The target is a cyclodeaminase/cyclohydrolase domain-containing protein from unclassified Candidatus Omnitrophota.

Target sequence: MDYIKGSIKDYLKDLAAKMPAPGGGSAAALSAAMGASLLAMTCNFTLGKEKYRKYEPRIKKILAQALSLEKRFIKLVDDDIRAYASGDMERAIGVPAEVCFLSYDLMKLAGEVMQKGNRRLVSDAALAAVLAETSFVAGYLYVEANLRLLKSGLGHYKGLEKDLKPLKRKIRAMRKKVEVKVGYSA

Starting minibinder sequence: SLQEMSLEELVEELARAVETGKPVMRIFSFAFLRALEEGGEEAEEIKKELKRLLEEAEEKRKKQ

In silico complex, binder last:
């Protein structure tokens, strides 16, 4: 079944069921996709408003980046589902790894929009940041879990945790700054 | 942006990261997953090149 073309209800039903897929990895990618969509929405409600005109060229670039991220995260939902259906461990590691890297990008963009974007949607930009950190942490968890399942390891993924650990620390710190800015403490 | 690059451009990007000693796993994992998604003989050749570049990065790290 192609869940990205189906209903949210059917996806959630199957996610909750005793099934090999969809699983938590697809939910991590979907969470990031929703974050990208929220950021794009905030950008769309910022463009064309006189109050934000000095940021308009940058907001246009962020909008394009958010839409590109949204499209890619939607593809990663599908990739995760296919990986578990077929037992493809390279995808089972590669998909959550890319969720981490792209969620870090989403977090950076969300931080900019919180400062430069439409103040009436600051909570939606903050939600994009929350979802980005959630998706990163979820992706990191699946990278670790899947690497541990491989007794010999996939040698070409050997450096993955080393490159992700600094980003994990940074994205958690960025999430904390978001919460302070909107008056929410975690 | 990596998302807009062809597989060949991603190989070149990885080669630059290896040459300059920068973290490689973002570019490698992105390119490798893209090749898995495309499949086919050309994609298999790209996967081999990506693995070769990663081995080169490891050898450079050990010499430092």

All structures and binding effects described here are computed predictions, not measurements.

With Gln3→Tyr, Leu36→Lys and Glu37→Asp, the binder is predicted to outperform the starting design. In a binder loop, Tyr3 trades a hydrogen bond to target Ser68 for one to Glu98, and lies against Arg72, Glu98 and Leu102. On binder helix 2, Lys36 replaces leucine's contacts with target Glu90 and Arg91 by salt bridges to Asp88 and Glu90. The shorter Asp37 pairs with target Arg91 instead of Arg72. Better charge matching and a broader loop contact may both contribute. All three mutations are kept, and this variant becomes the reference, the best design so far.

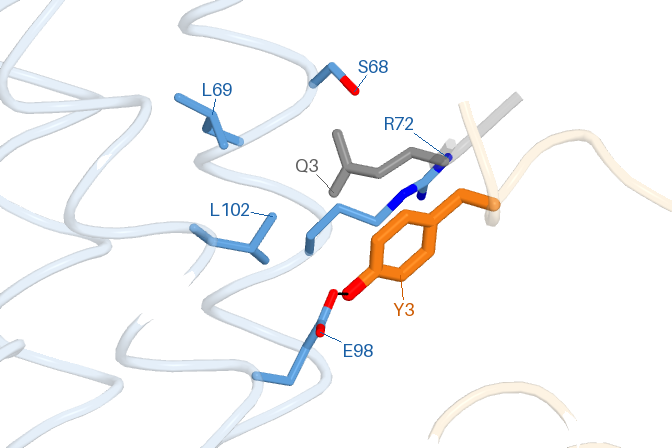
Gln3→Tyr, with the old side chain in gray, the new one in orange, and target Ser68, Leu69, Arg72, Glu98 and Leu102 in blue. The close-ups each come from a single predicted structure, whose polar contacts are dashed; the discussion ignores those that don't recur across predictions.

Tyr3→Glu with Leu33→Ala appears highly detrimental to predicted binding. Glu3 forms a salt bridge to target Arg72 but gives up Glu98 and Leu102. On binder helix 2, Leu33 covers target Glu90, Arg91 and Gly94, whereas alanine only grazes Arg91. Lost packing is a likely cause, and the reference stands.

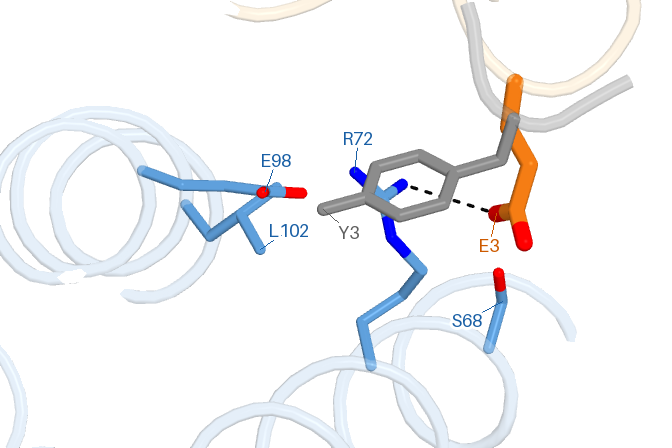
Tyr3→Glu beside target Ser68, Arg72, Glu98 and Leu102.

Against the reference, Phe32→Met, Glu41→Pro and Leu54→Val are predicted to make a better binder. On binder helix 2, Phe32 rests against target Glu90, while the flexible methionine only brushes Glu90 and Tyr157. On helix 3, position 41 has no lasting target contact in either form, and Val54 keeps leucine's contact with target His156. Elsewhere, binder Val24 regains a backbone hydrogen bond to target Asp163, and binder Arg26 a salt bridge to target Asp105, suggesting that the benefit is indirect. This variant becomes the reference.

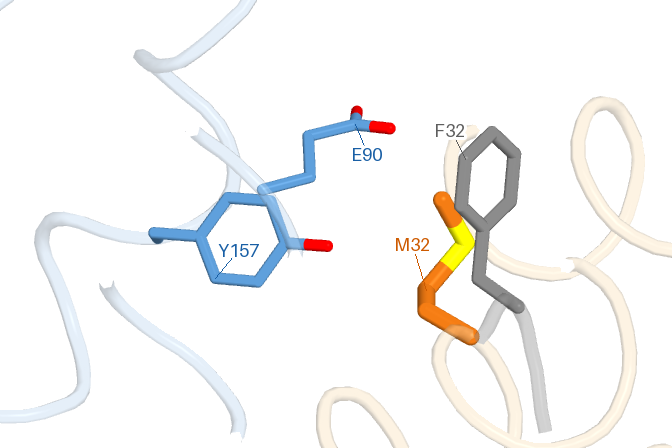
Phe32→Met beside target Glu90 and Tyr157.

Carrying Tyr3→Glu and Val54→Ile, the binder is expected to perform like the reference. Glu3 again exchanges tyrosine's wider contacts for a salt bridge to target Arg72, and Ile54 meets target His156 as valine does. Both substitutions seem tolerable, although opposing effects could be cancelling. Neither is kept.

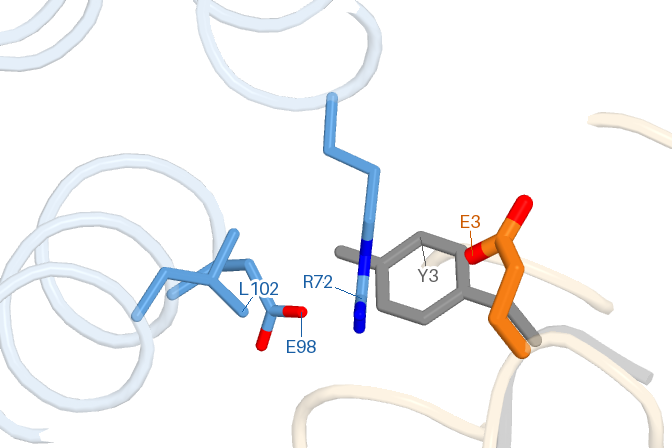
Tyr3→Glu beside target Arg72, Glu98 and Leu102.

The combination of Leu33→Arg, Lys36→Glu and Arg61→Tyr appears detrimental to modelled binding. The binder shifts on the target. Its Arg33 leaves the leucine's site on target Arg91, Gly94 and Val95, pairing with Glu98 but approaching the similarly charged Arg72. Glu36 loses the salt bridges to target Asp88 and Glu90. Tyr61, on binder helix 3, removes a positive charge beside target Lys162, but any relief seems too small to compensate. The reference is unchanged.

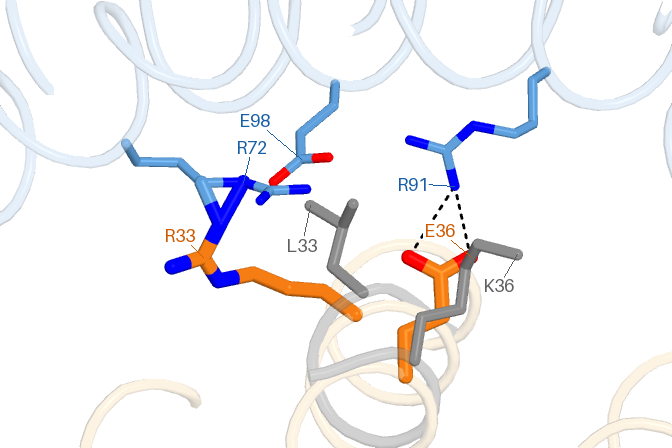
Leu33→Arg and Lys36→Glu near target Arg72, Arg91 and Glu98, with the old binder laid onto the new pose.

Against the reference, Tyr3→Glu, Leu14→Phe and Met32→Phe are predicted to leave a much poorer binder. Glu3 pairs with target Arg72 as before, the restored Phe32 leans on target Glu90 and His156, and position 14, on binder helix 1, has no steady contact with the target. Because Glu3 is tolerated alongside Ile54, suspicion falls on the two bulky rings, which might disturb the binder's own packing. The contacts alone do not explain so large a loss, and the variant is dropped.

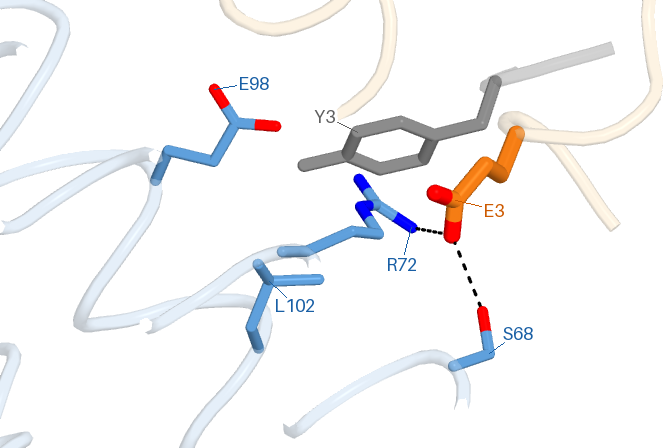
Tyr3→Glu with target Ser68, Arg72, Glu98 and Leu102.

With Arg26→Asp, Phe28→Ala and Lys51→Leu, the binder is computed to underperform the reference by a wide margin. It cannot be placed reliably on the target, so only the old contacts offer clues. On binder helix 2, Arg26 bridges target Glu98 and Asp105 and lies against Phe101, while Phe28 meets target His156 and Tyr157. On helix 3, Lys51 pairs with target Glu90. Aspartate would probably be repelled by the acids, and the other mutations remove a ring and a complementary charge. None is kept.

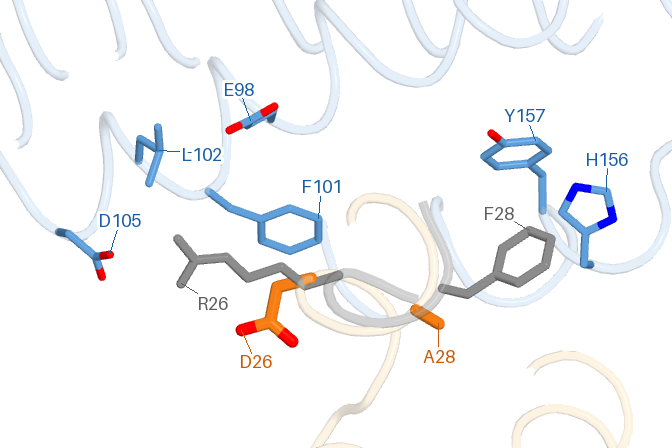
Arg26→Asp and Phe28→Ala with target Glu98, Phe101, Leu102, Asp105, His156 and Tyr157.

Arg26→His with Met32→Tyr appears strongly detrimental to predicted binding. His26 still touches target Phe101 but, being shorter and mostly neutral, loses both salt bridges. Tyr32 hydrogen-bonds to target Glu90, while binder Lys51 loses its pairing with that residue. The missing charge, the return of a ring at position 32, or both may be responsible. The reference stands.

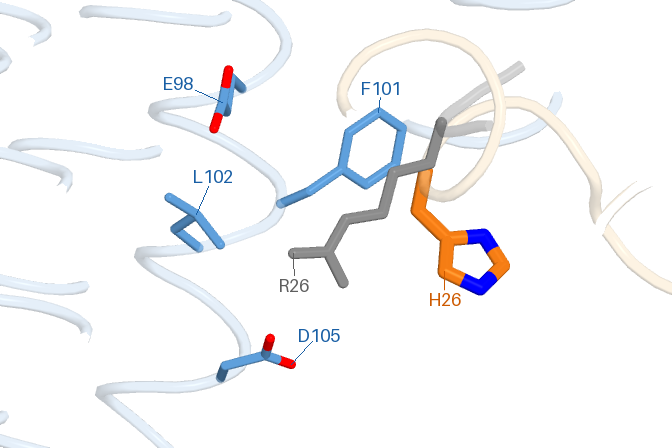
Arg26→His beside target Glu98, Phe101, Leu102 and Asp105.

Relative to the reference, Met25→Glu, Phe28→Trp and Asp37→Trp are predicted to give a far poorer binder. No trustworthy arrangement of the complex emerges. In the reference, Met25 on binder helix 2 nestles among target Tyr157, Gly159, Leu160 and Asp163, where glutamate would bring a charge against nonpolar surface and another acid. The tryptophans may be too large, and Trp37 cannot reproduce aspartate's salt bridges to target Lys75 and Arg91. The variant is discarded.

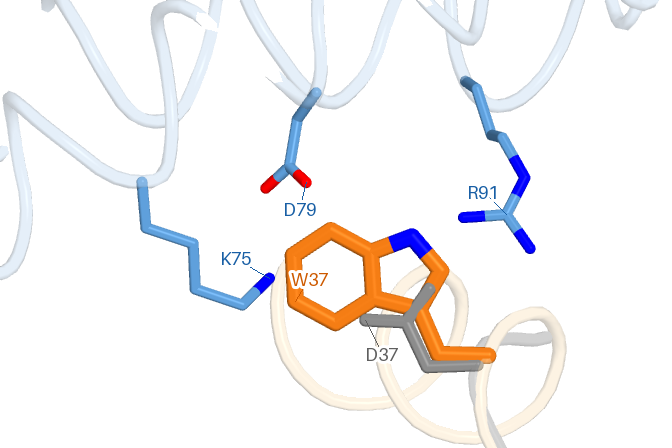
Asp37→Trp near target Lys75, Asp79 and Arg91, with the variant laid onto the reference pose.

With Phe30→His and Arg34→Lys, both on helix 2, the binder is predicted to outperform the reference. Phe30 scarcely reaches target Glu98, whereas histidine sits against it and supplies a hydrogen bond that a phenyl ring cannot. Binder Tyr3 and Arg26 give up their polar links to that acid, but Tyr3 and Leu33 now pack against it, and Tyr3 gains a backbone hydrogen bond to target Arg72. Position 34 makes no lasting target contact, so His30 is the likelier contributor, though it is not tested alone. Both mutations enter the reference.

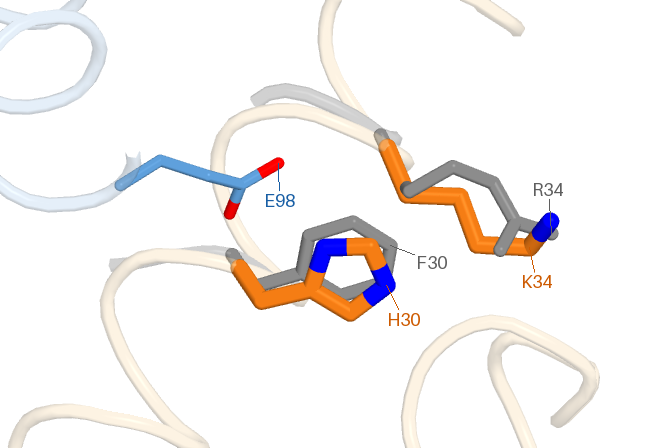
Phe30→His and Arg34→Lys with target Glu98.

The set Lys36→Glu, Asp37→Glu and Glu55→Gln appears detrimental to computed binding. Glu36 gains a salt bridge to target Arg91 but forfeits those to Asp88 and Glu90, and puts a negative charge beside Asp88. Glu37 holds target Lys75 but releases Arg91. On binder helix 3, Gln55 loses glutamate's hydrogen bond to target His156. The new ion pair apparently cannot repay these losses, and the reference is retained.

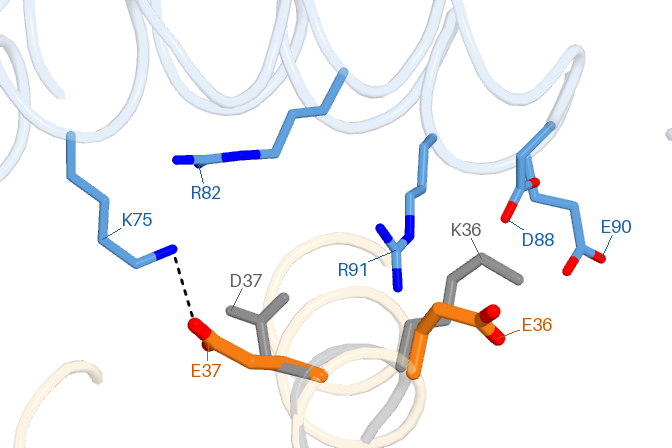
Lys36→Glu and Asp37→Glu among target Lys75, Arg82, Asp88, Glu90 and Arg91.

Against the reference, Pro23→Thr and Val24→Ala are expected to leave a poorer binder. Both lie in the loop before binder helix 2. Thr23 makes fuller contact with target Asp163, but the backbone hydrogen bond from position 24 to that residue disappears. Rigid proline and branched valine may help shape the loop for this bond, and both stay.

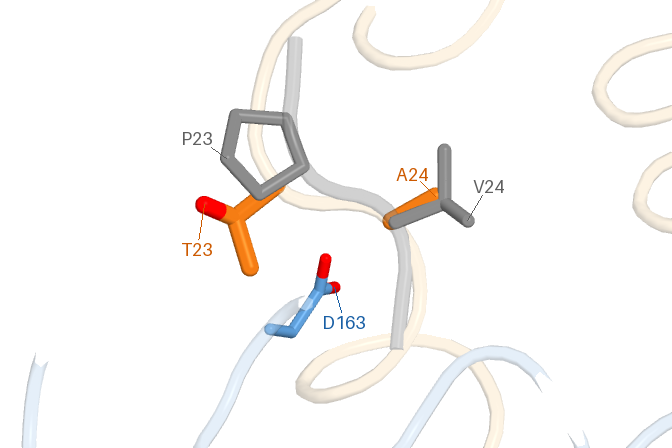
Val24→Ala and Pro23→Thr beside target Asp163.

Bearing Tyr3→Glu and Lys36→Glu, the binder is modelled to underperform the reference. Glu3 pairs with target Arg72 but sits near the acidic Glu98, and Glu36 faces target Asp88 and Glu90, turning attraction into likely repulsion. All three variants with Glu36 have fared worse, which suggests a preference for positive charge here, although other mutations accompany it each time. Neither change is kept.

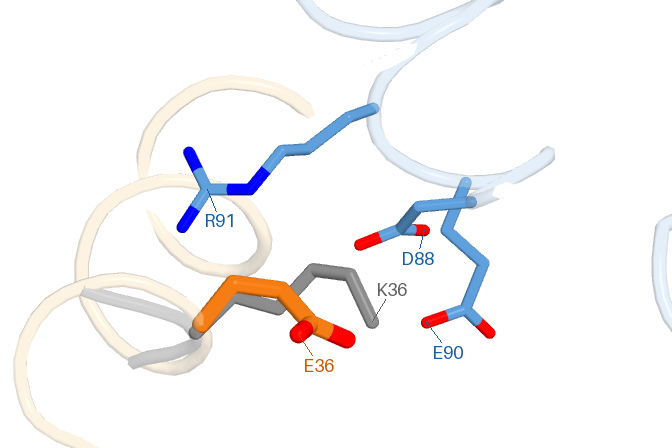
Lys36→Glu beside target Asp88, Glu90 and Arg91.

Pro23→Tyr with Phe28→Met appears severely detrimental to predicted binding. Tyr23 finds no steady partner, and binder Val24 loses its backbone bond to target Asp163. Met28 still touches target His156 and Tyr157, but a flexible chain may fit these rings less well than phenylalanine's flat face. Either change could account for the loss, and the reference stands.

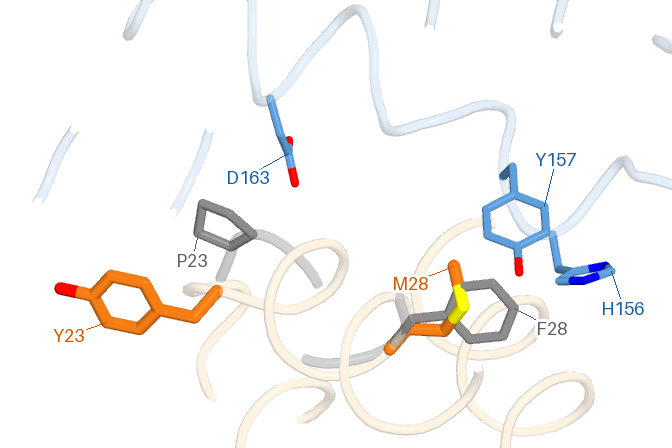
Phe28→Met and Pro23→Tyr with target His156, Tyr157 and Asp163.

Compared with the reference, Pro23→Lys, Asp37→Tyr and Glu55→Gln are predicted to yield a much poorer binder. Tyr37 hydrogen-bonds to target Asp79 at the cost of the salt bridges to Lys75 and Arg91. Neither Lys23 nor Gln55 of the binder engages the target steadily. The bond from binder Val24 to target Asp163 vanishes, as in every variant lacking Pro23, which supports a structural role for the proline. These mutations are not kept.

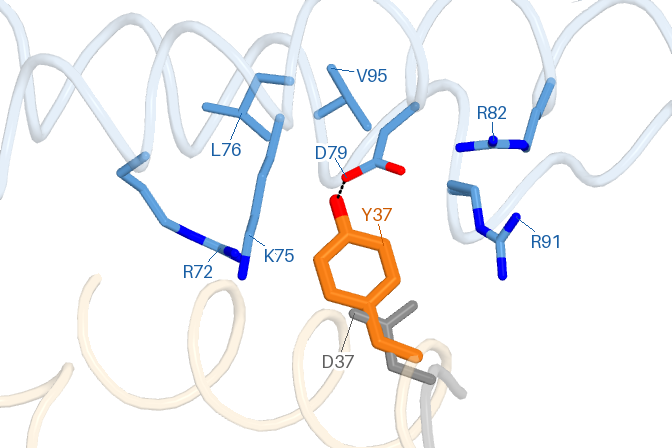
Asp37→Tyr among target Arg72, Lys75, Leu76, Asp79, Arg82, Arg91 and Val95.

The best design overall carries Gln3→Tyr, Phe30→His, Phe32→Met, Arg34→Lys, Leu36→Lys, Glu37→Asp, Glu41→Pro and Leu54→Val. It is predicted to bind far better than the starting design, with a confidently modelled interface.

Final sequence: SLYEMSLEELVEELARAVETGKPVMRIFSHAMLKAKDEGGPEAEEIKKELKRLVEEAEEKRKKQ

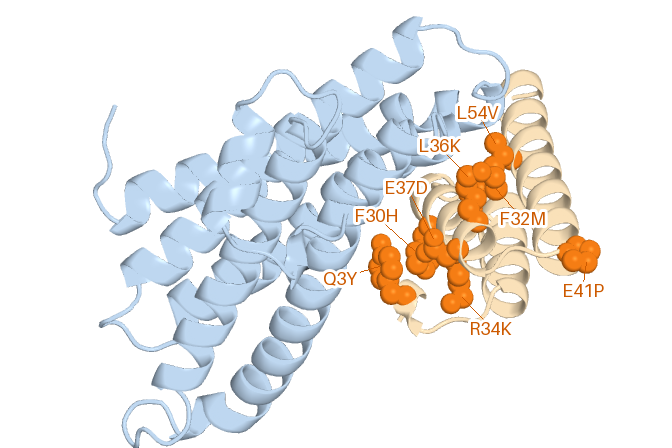
The final complex, with the target in pale blue, the binder in pale orange, and side chains that differ from the start as orange spheres.

Against this target, the predictions favor a helix that combines nonpolar packing with well-placed charges, though each preference is inferred from mutations made in groups. For packing, they favor binder Met25 against target Tyr157 and Leu160, Phe28 against target His156 and Tyr157, and Leu33 over target Gly94 and Val95. For polar recognition, they favor Arg26 opposite target Asp105, a hydrogen-bonding His30 at target Glu98, a positive Lys36 by target Asp88 and Glu90, and a short, acidic Asp37 by target Lys75 and Arg91.

Around that helix, the favored binder keeps Pro23 and Val24 to present the loop backbone to target Asp163, and gathers Lys51, Val54 and Glu55 around target His156. Binder Tyr3 adds contact with target Arg72, Glu98 and Leu102, but may be replaceable. The predictions argue against acids at binder positions 25, 26 and 36, aromatic rings at 32 and 37, a very small or charged residue at 33, and replacement of Pro23 or Phe28.